# Reading an antibody interface on the small subunit of exonuclease VII

The target is the small subunit of exodeoxyribonuclease 7 from an Ignavibacteriales bacterium. The site is largely helical and rich in glutamate, with hydrophobic and basic side chains among the acids. The binder is an antibody Fv. Every structure and outcome here comes from computer modelling, with nothing measured at the bench.

Target: MEKVNSDITAFKIKLERIEEISELLEDQDLDLEQAIKLYEEGMILSQECLKSLQAAEVKITELKNSFNTL

Starting binder: VH: EVQLVESGGDLVKPGGSLKLSCAASGFDIDDYDMSWVRQTPDKRLEWVATIRMFVNIAYYPDTVKGRFTISRDNAKNTLYLQMSSLKSEDTAMYYCTRWPRYSGDDEDDTLYWGQGTSVTVSS VL: NIMMTQSPSSLAVSAGEKVTMNCKSSQSLFFRYKKKDYLAWYQQKPGQSPKLLIYWASTRDSGVPDRFTGSGSGTDFTLTISSVQTEDLAVYYCHQYHAGPTSTFGGGTKLEIK

Binder residues are marked HC (heavy chain) or LC (light chain), and unmarked residues belong to the target. Numbering runs sequentially along each chain, without an antibody numbering scheme.

## CDR-H2 and CDR-L1

Does HC Arg52Lys/LC Arg32Lys compromise binding relative to the starting design? HC Arg52, in CDR-H2, forms a salt bridge with Glu41 near the like-charged Arg17. LC Arg32, in CDR-L1, pairs with Glu26 and makes a backbone hydrogen bond to Glu23.

No, predicted binding matches, and the starting design stays. LC Lys32 keeps those contacts, while HC Lys52 still touches Glu41 without the salt bridge, which may therefore be dispensable.

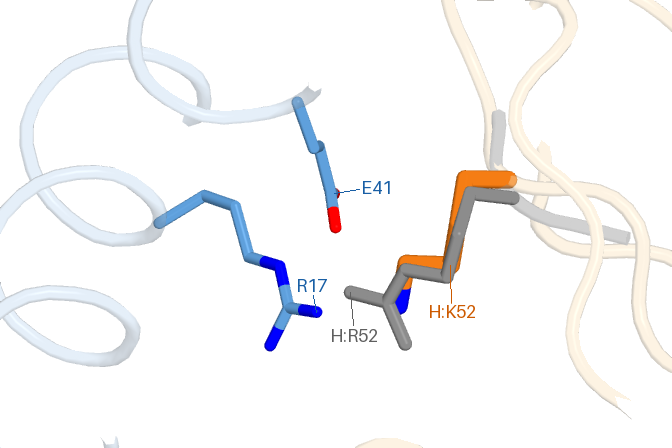
HC Arg52Lys beside Arg17 and Glu41, with the old side chain gray, the new one orange and target residues blue. The close-ups each come from a single predicted structure, whose polar contacts are dashed; the text counts only contacts that most of the models share.

Would an HC Ile57His/LC Phe31Lys variant be a better or worse one to order? HC Ile57 rests against Glu40 and Glu41, and LC Phe31 covers Glu20, Glu23 and Leu24.

Far worse, by prediction. No reliable bound arrangement emerges, so there are no new contacts to read. Both changes replace a hydrophobic side chain with a polar one, and either could be responsible.

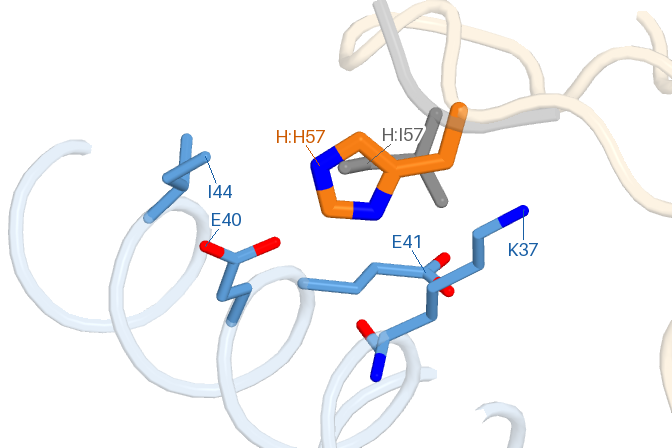
HC Ile57His with Lys37, Glu40, Glu41 and Ile44.

What do HC Ser103Ala/LC Tyr33His do to the bound state? HC Ser103, in CDR-H3, touches Ile13. LC Tyr33 lies against Glu16 and Glu19, with a backbone hydrogen bond to Glu23.

The modelled complex is stabilised, making this the best design so far, and both changes carry forward. LC His33 keeps the backbone bond and adds hydrogen bonds to Glu16 and Glu23, while LC Arg32 gains a salt bridge to Glu23. HC Ala103 stays against Ile13. A compact hydrogen-bonding ring plausibly suits the acids, and a methyl group the isoleucine, but their contributions cannot be separated.

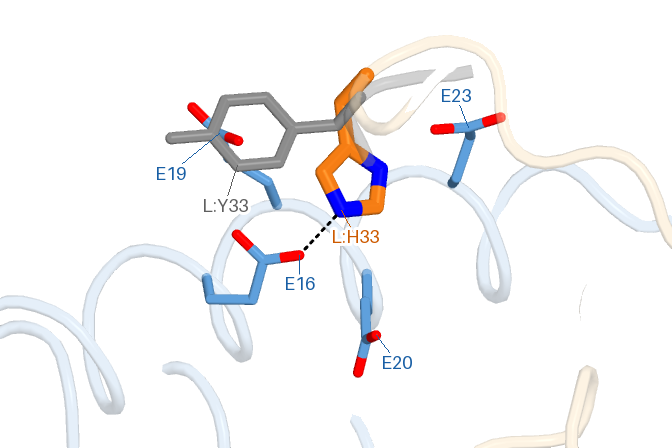
LC Tyr33His among Glu16, Glu19, Glu20 and Glu23.

How would binding shift with HC Phe54Asp/LC Gln27Tyr? HC Phe54 nestles among Ala10, Ile13, Lys14 and Leu45, whereas LC Gln27 has no lasting target contact.

It is predicted to weaken sharply. HC Asp54 only grazes Lys14. LC Tyr27 reaches Asp27 and Asp29 and hydrogen-bonds to the former, but this apparently cannot offset replacing a ring with a small charged group in a mostly hydrophobic patch.

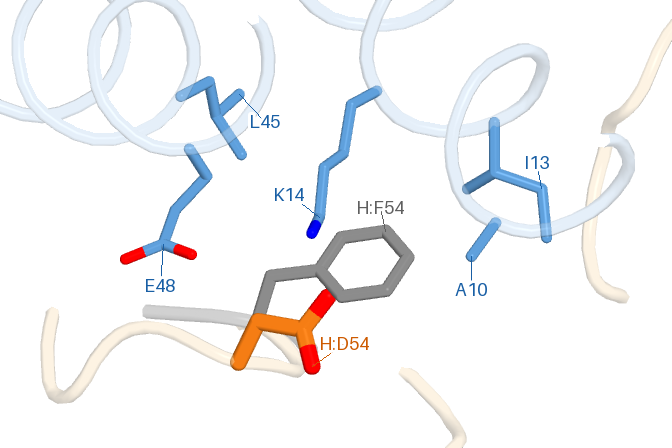
HC Phe54Asp with Ala10, Ile13, Lys14, Leu45 and Glu48.

## Around Arg17 and Glu16

Would HC Asp33Ser/LC Ala99Gly disrupt binding? In the best design so far, HC Asp33 in CDR-H1 forms a salt bridge with Arg17, and LC Ala99 in CDR-L3 brushes Leu24 and Gln34.

No, predicted binding looks undisturbed, and the pair is not kept. HC Ser33 loses touch with the target, while LC Gly99 makes a backbone hydrogen bond to Arg17. Either that compensates or the salt bridge contributes little.

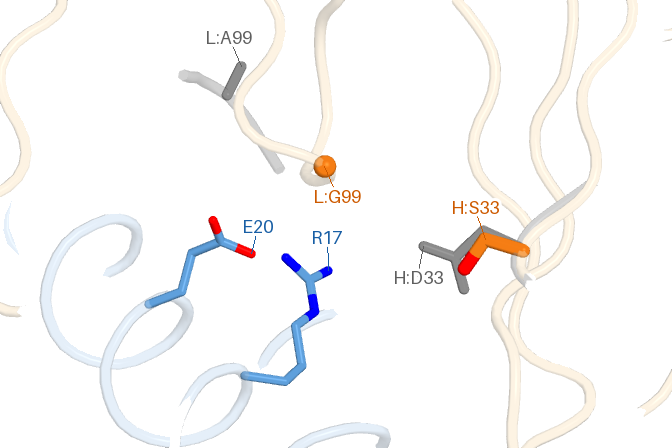
LC Ala99Gly and HC Asp33Ser near Arg17 and Glu20, with the old binder laid onto the new pose.

Does HC Asp33Ser/LC Tyr38Gln retain, exceed or fall short of the best design so far? HC Asp33 again starts paired with Arg17, and LC Tyr38, in CDR-L1, both leans on Glu20 and hydrogen-bonds to it.

Its predicted binding falls short. LC Gln38 keeps the hydrogen bond but loses the packing, and LC His33 also slips off Glu20. Since HC Ser33 was tolerated in the previous design, the missing ring is the likelier cause.

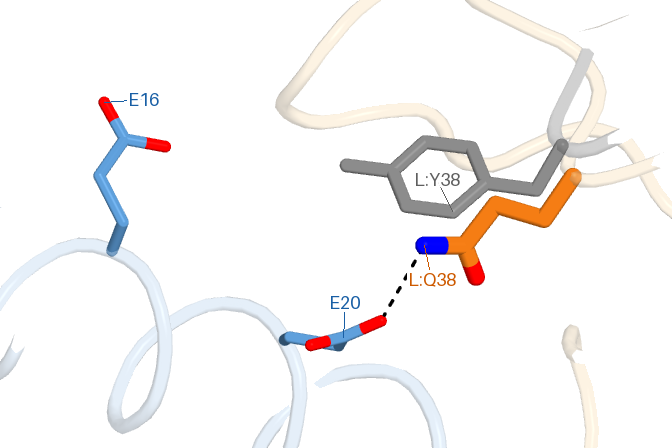
LC Tyr38Gln beside Glu16 and Glu20.

Does HC Tyr102Met/LC His33Arg compromise binding? HC Tyr102, in CDR-H3, only skims Glu16, while LC His33 hydrogen-bonds to Glu16 and Glu23 and touches Glu19 and Glu20.

Yes, the prediction is for weaker binding. HC Met102 is as peripheral as the tyrosine was. LC Arg33 keeps only the Glu19 contact and the backbone bond to Glu23, and HC Asp33 loses its salt bridge. Positive charge looks natural among glutamates, but histidine's fit seems to matter more.

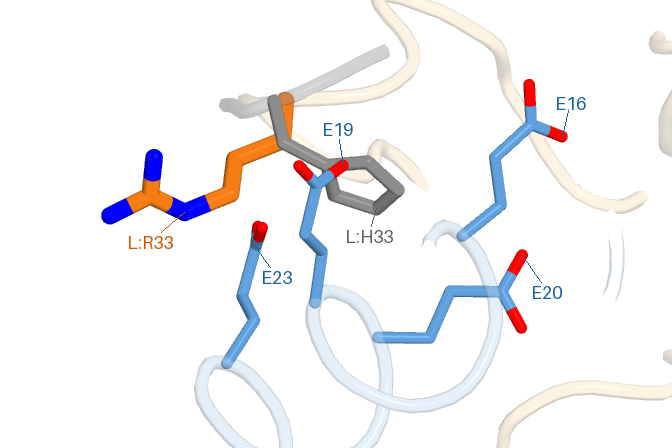
LC His33Arg with Glu16, Glu19, Glu20 and Glu23.

Is HC Asp33Ser/LC Lys34Arg a better or worse candidate to order? Both original residues form salt bridges, HC Asp33 with Arg17 and LC Lys34 with Glu16.

Neither: predicted binding is about the same, so nothing is adopted. LC Arg34 preserves the link to Glu16, suggesting that either basic residue serves. Losing the Arg17 salt bridge again carries no evident cost.

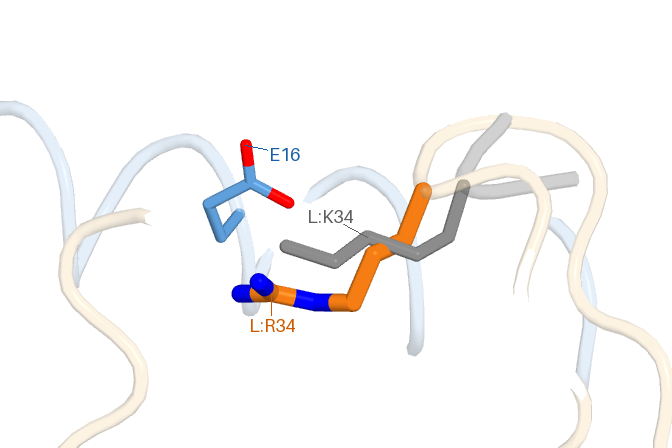
LC Lys34Arg beside Glu16.

## The Glu41 helix and the light-chain loops

What is the impact of HC Val55Pro/LC Phe31Glu on the bound state? HC Val55, in CDR-H2, sits against Glu41, Ile44 and Leu45, while LC Phe31 spans Glu20, Glu23 and Leu24.

The modelled complex is strongly destabilised. HC Pro55 keeps the valine's contacts, but LC Glu31 loses Glu20 and Leu24 and puts a negative charge beside Glu23. Repulsion and lost packing are the likely explanation, though proline could also strain its loop.

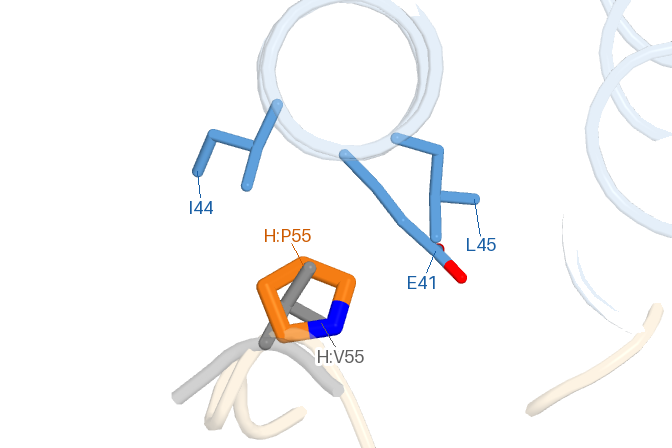
HC Val55Pro against Glu41, Ile44 and Leu45.

How would binding respond to HC Tyr59Arg/LC Phe31Pro? HC Tyr59 lies along Lys37 and Leu38, hydrogen-bonding to Glu41 and the Lys37 backbone. LC Phe31 covers the patch around Leu24.

It would likely weaken a great deal, as the modelling finds no convincing way to dock the pair. Each chain loses an aromatic contact, arginine might repel Lys37, and proline might distort CDR-L1. Without a structure these remain guesses.

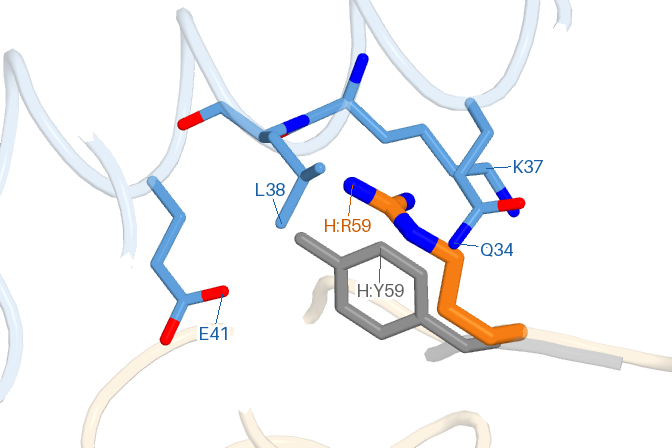
HC Tyr59Arg with Gln34, Lys37, Leu38 and Glu41, the variant laid onto the earlier design's pose.

Would HC Val55Thr/LC Ala99Gly disrupt binding? HC Val55 contacts Glu41, Ile44 and Leu45, and LC Ala99 sits just within reach of Leu24 and Gln34.

No, it enhances predicted binding, and both changes join the best design so far. The contacts are essentially unchanged and do not explain the gain. Threonine keeps valine's branched shape while adding a hydroxyl, which may suit the border between an acid and hydrophobic residues, and glycine may relax CDR-L3. Neither is tested alone.

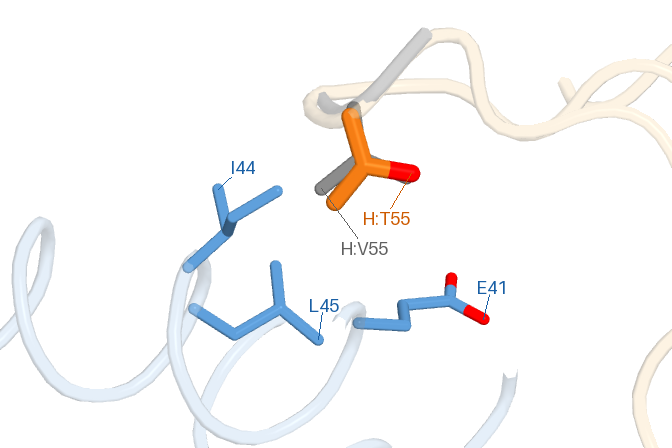
HC Val55Thr against Glu41, Ile44 and Leu45.

## CDR-H3 and the neighbouring loops

Does HC Ile57Thr/HC Ala103Gly retain, exceed or fall short of this design's binding? HC Ile57 lies across Glu40 and Glu41, and HC Ala103 touches Ile13.

It falls short in the prediction. HC Thr57 reaches only Glu41, HC Gly103 merely skirts Lys12, Ile13 and Glu16, and the Arg17 salt bridge disappears. Both changes trim nonpolar surface, which probably loosens the fit.

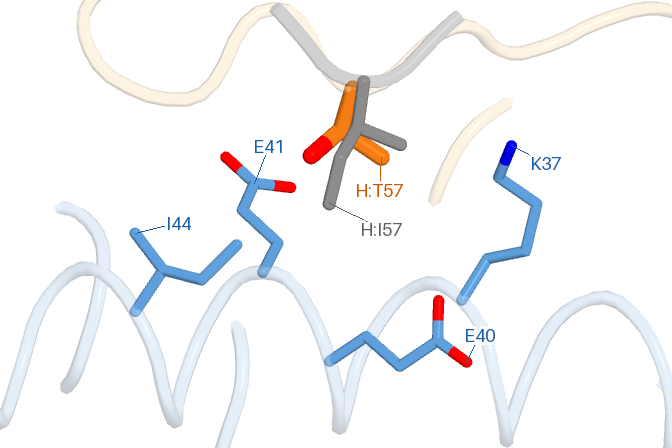
HC Ile57Thr with Lys37, Glu40, Glu41 and Ile44.

Does HC Tyr102Pro/HC Leu111Trp compromise binding? Within CDR-H3, HC Tyr102 has only a glancing contact with Glu16, and HC Leu111 has no persistent contact.

No, predicted binding is level, and the pair is set aside. HC Pro102 settles against Ile13, Glu16 and Arg17, while HC Trp111 stays off the target. Extra contacts need not mean a better design.

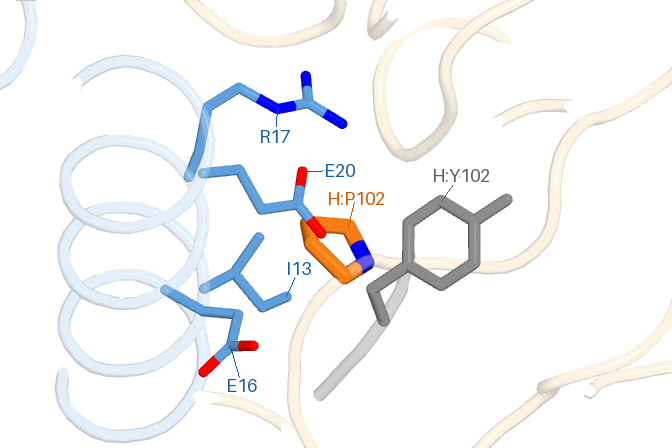
HC Tyr102Pro near Ile13, Glu16, Arg17 and Glu20.

Would ordering LC Phe31Leu/LC His98Tyr get you a better or worse binder? LC Phe31 meets Glu20, Glu23 and Leu24, and LC His98, in CDR-L3, just brushes Leu24.

Neither, by prediction, so the best design so far stands. LC Leu31 holds Glu20 and Glu23 but releases Leu24, which LC Tyr98 now contacts. A nonpolar side chain seems sufficient at LC position 31, at least with the tyrosine alongside.

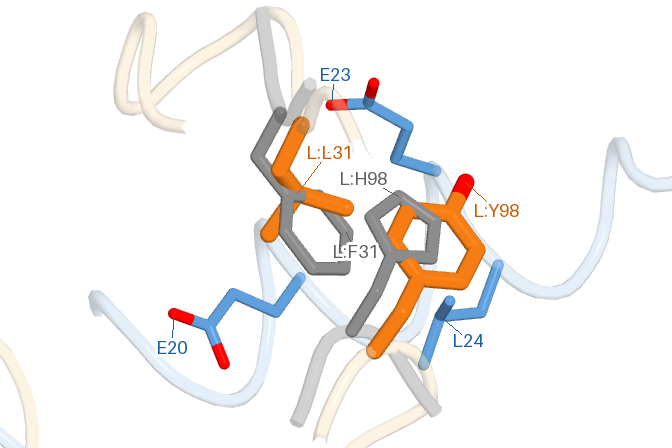
LC Phe31Leu and LC His98Tyr around Glu20, Glu23 and Leu24.

How do HC Tyr102Leu/LC Arg32Glu affect the bound state? HC Tyr102 grazes Glu16. LC Arg32 forms salt bridges with Glu23 and Glu26, plus its backbone hydrogen bond to Glu23.

The modelled complex is about as stable as before, and neither change is kept. LC Glu32 loses the salt bridges but retains the backbone bond and packing at Glu23. HC Leu102 picks up Ile13 as HC Ala103 lets it go. The backbone bond may matter more than the charge, unless the leucine masks a cost.

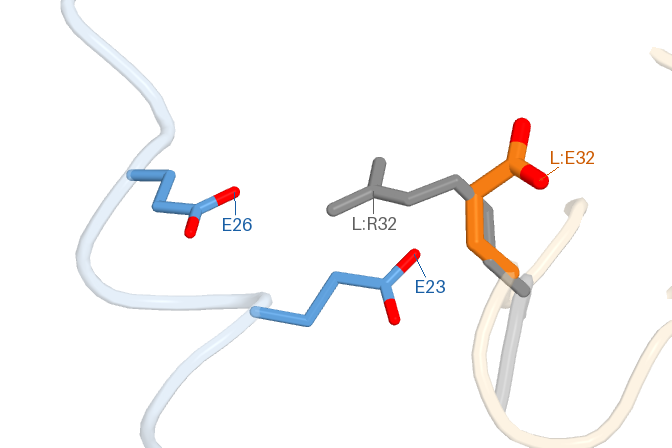
LC Arg32Glu beside Glu23 and Glu26.

How would binding shift with HC Arg52Gln/LC Phe31Asn? HC Arg52 pairs with Glu41 close to Arg17, and LC Phe31 lies over Glu20, Glu23 and Leu24.

It is expected to weaken greatly. HC Gln52 touches Glu41 without a salt bridge, LC Asn31 scarcely reaches Glu20 and Glu23, and other heavy-chain contacts with Arg17 and Glu41 vanish. Lysine gave up the same salt bridge without evident harm, so suspicion falls on LC Asn31, although losing the charge at HC position 52 may contribute.

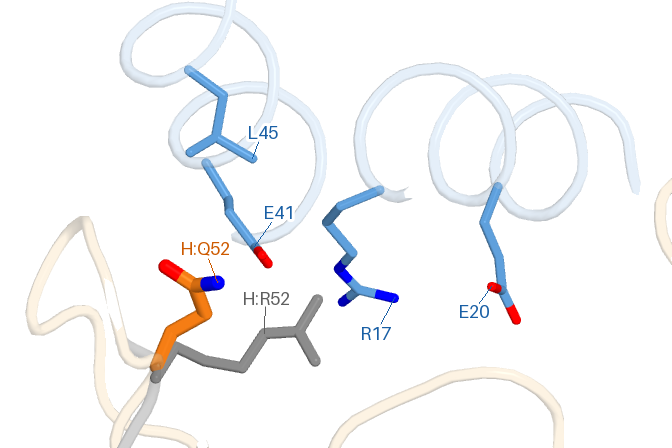
HC Arg52Gln with Arg17, Glu20, Glu41 and Leu45.

## What this target wants

The best design overall carries HC Val55Thr/HC Ser103Ala/LC Tyr33His/LC Ala99Gly. It is predicted to bind better than the start, with moderate confidence in the modelled interface.

Final binder: VH: EVQLVESGGDLVKPGGSLKLSCAASGFDIDDYDMSWVRQTPDKRLEWVATIRMFTNIAYYPDTVKGRFTISRDNAKNTLYLQMSSLKSEDTAMYYCTRWPRYAGDDEDDTLYWGQGTSVTVSS VL: NIMMTQSPSSLAVSAGEKVTMNCKSSQSLFFRHKKKDYLAWYQQKPGQSPKLLIYWASTRDSGVPDRFTGSGSGTDFTLTISSVQTEDLAVYYCHQYHGGPTSTFGGGTKLEIK

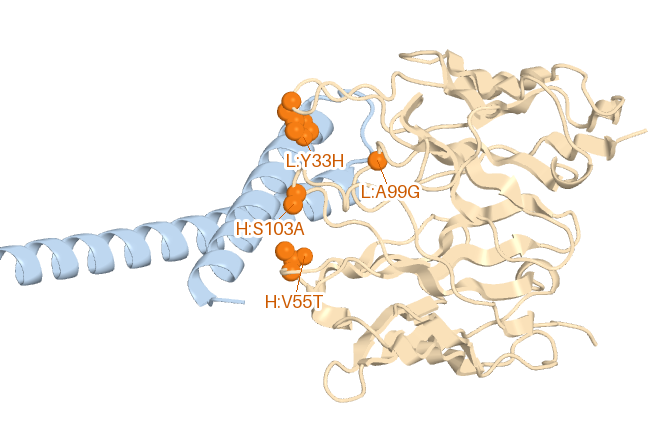
The whole final complex, with the target pale blue, the binder pale orange and side chains that differ from the start as orange spheres.

Because changes came in pairs, preferences at single positions are inferences. Despite the target's acidity, the predictions favor nonpolar packing at the main anchors: HC Phe54 in the Ile13 and Leu45 patch, HC Ile57 over Glu40 and Glu41, and LC Phe31 near Leu24, or leucine there alongside LC Tyr98. They also favor tyrosines that both pack and hydrogen-bond, HC Tyr59 at Glu41 and LC Tyr38 at Glu20.

Around these anchors, the preferred designs have histidine at LC 33 among the glutamates, threonine at HC 55, alanine at HC 103 and glycine at LC 99. Either basic residue appears acceptable at HC 52 and LC 34, and there is latitude at HC 33, HC 102 and LC 32.

The predictions argue against polar, charged or proline replacements at LC 31, an acid at HC 54, and trimming the side chains that meet the helices. Nor do they reward adding positive charge simply because glutamates are nearby.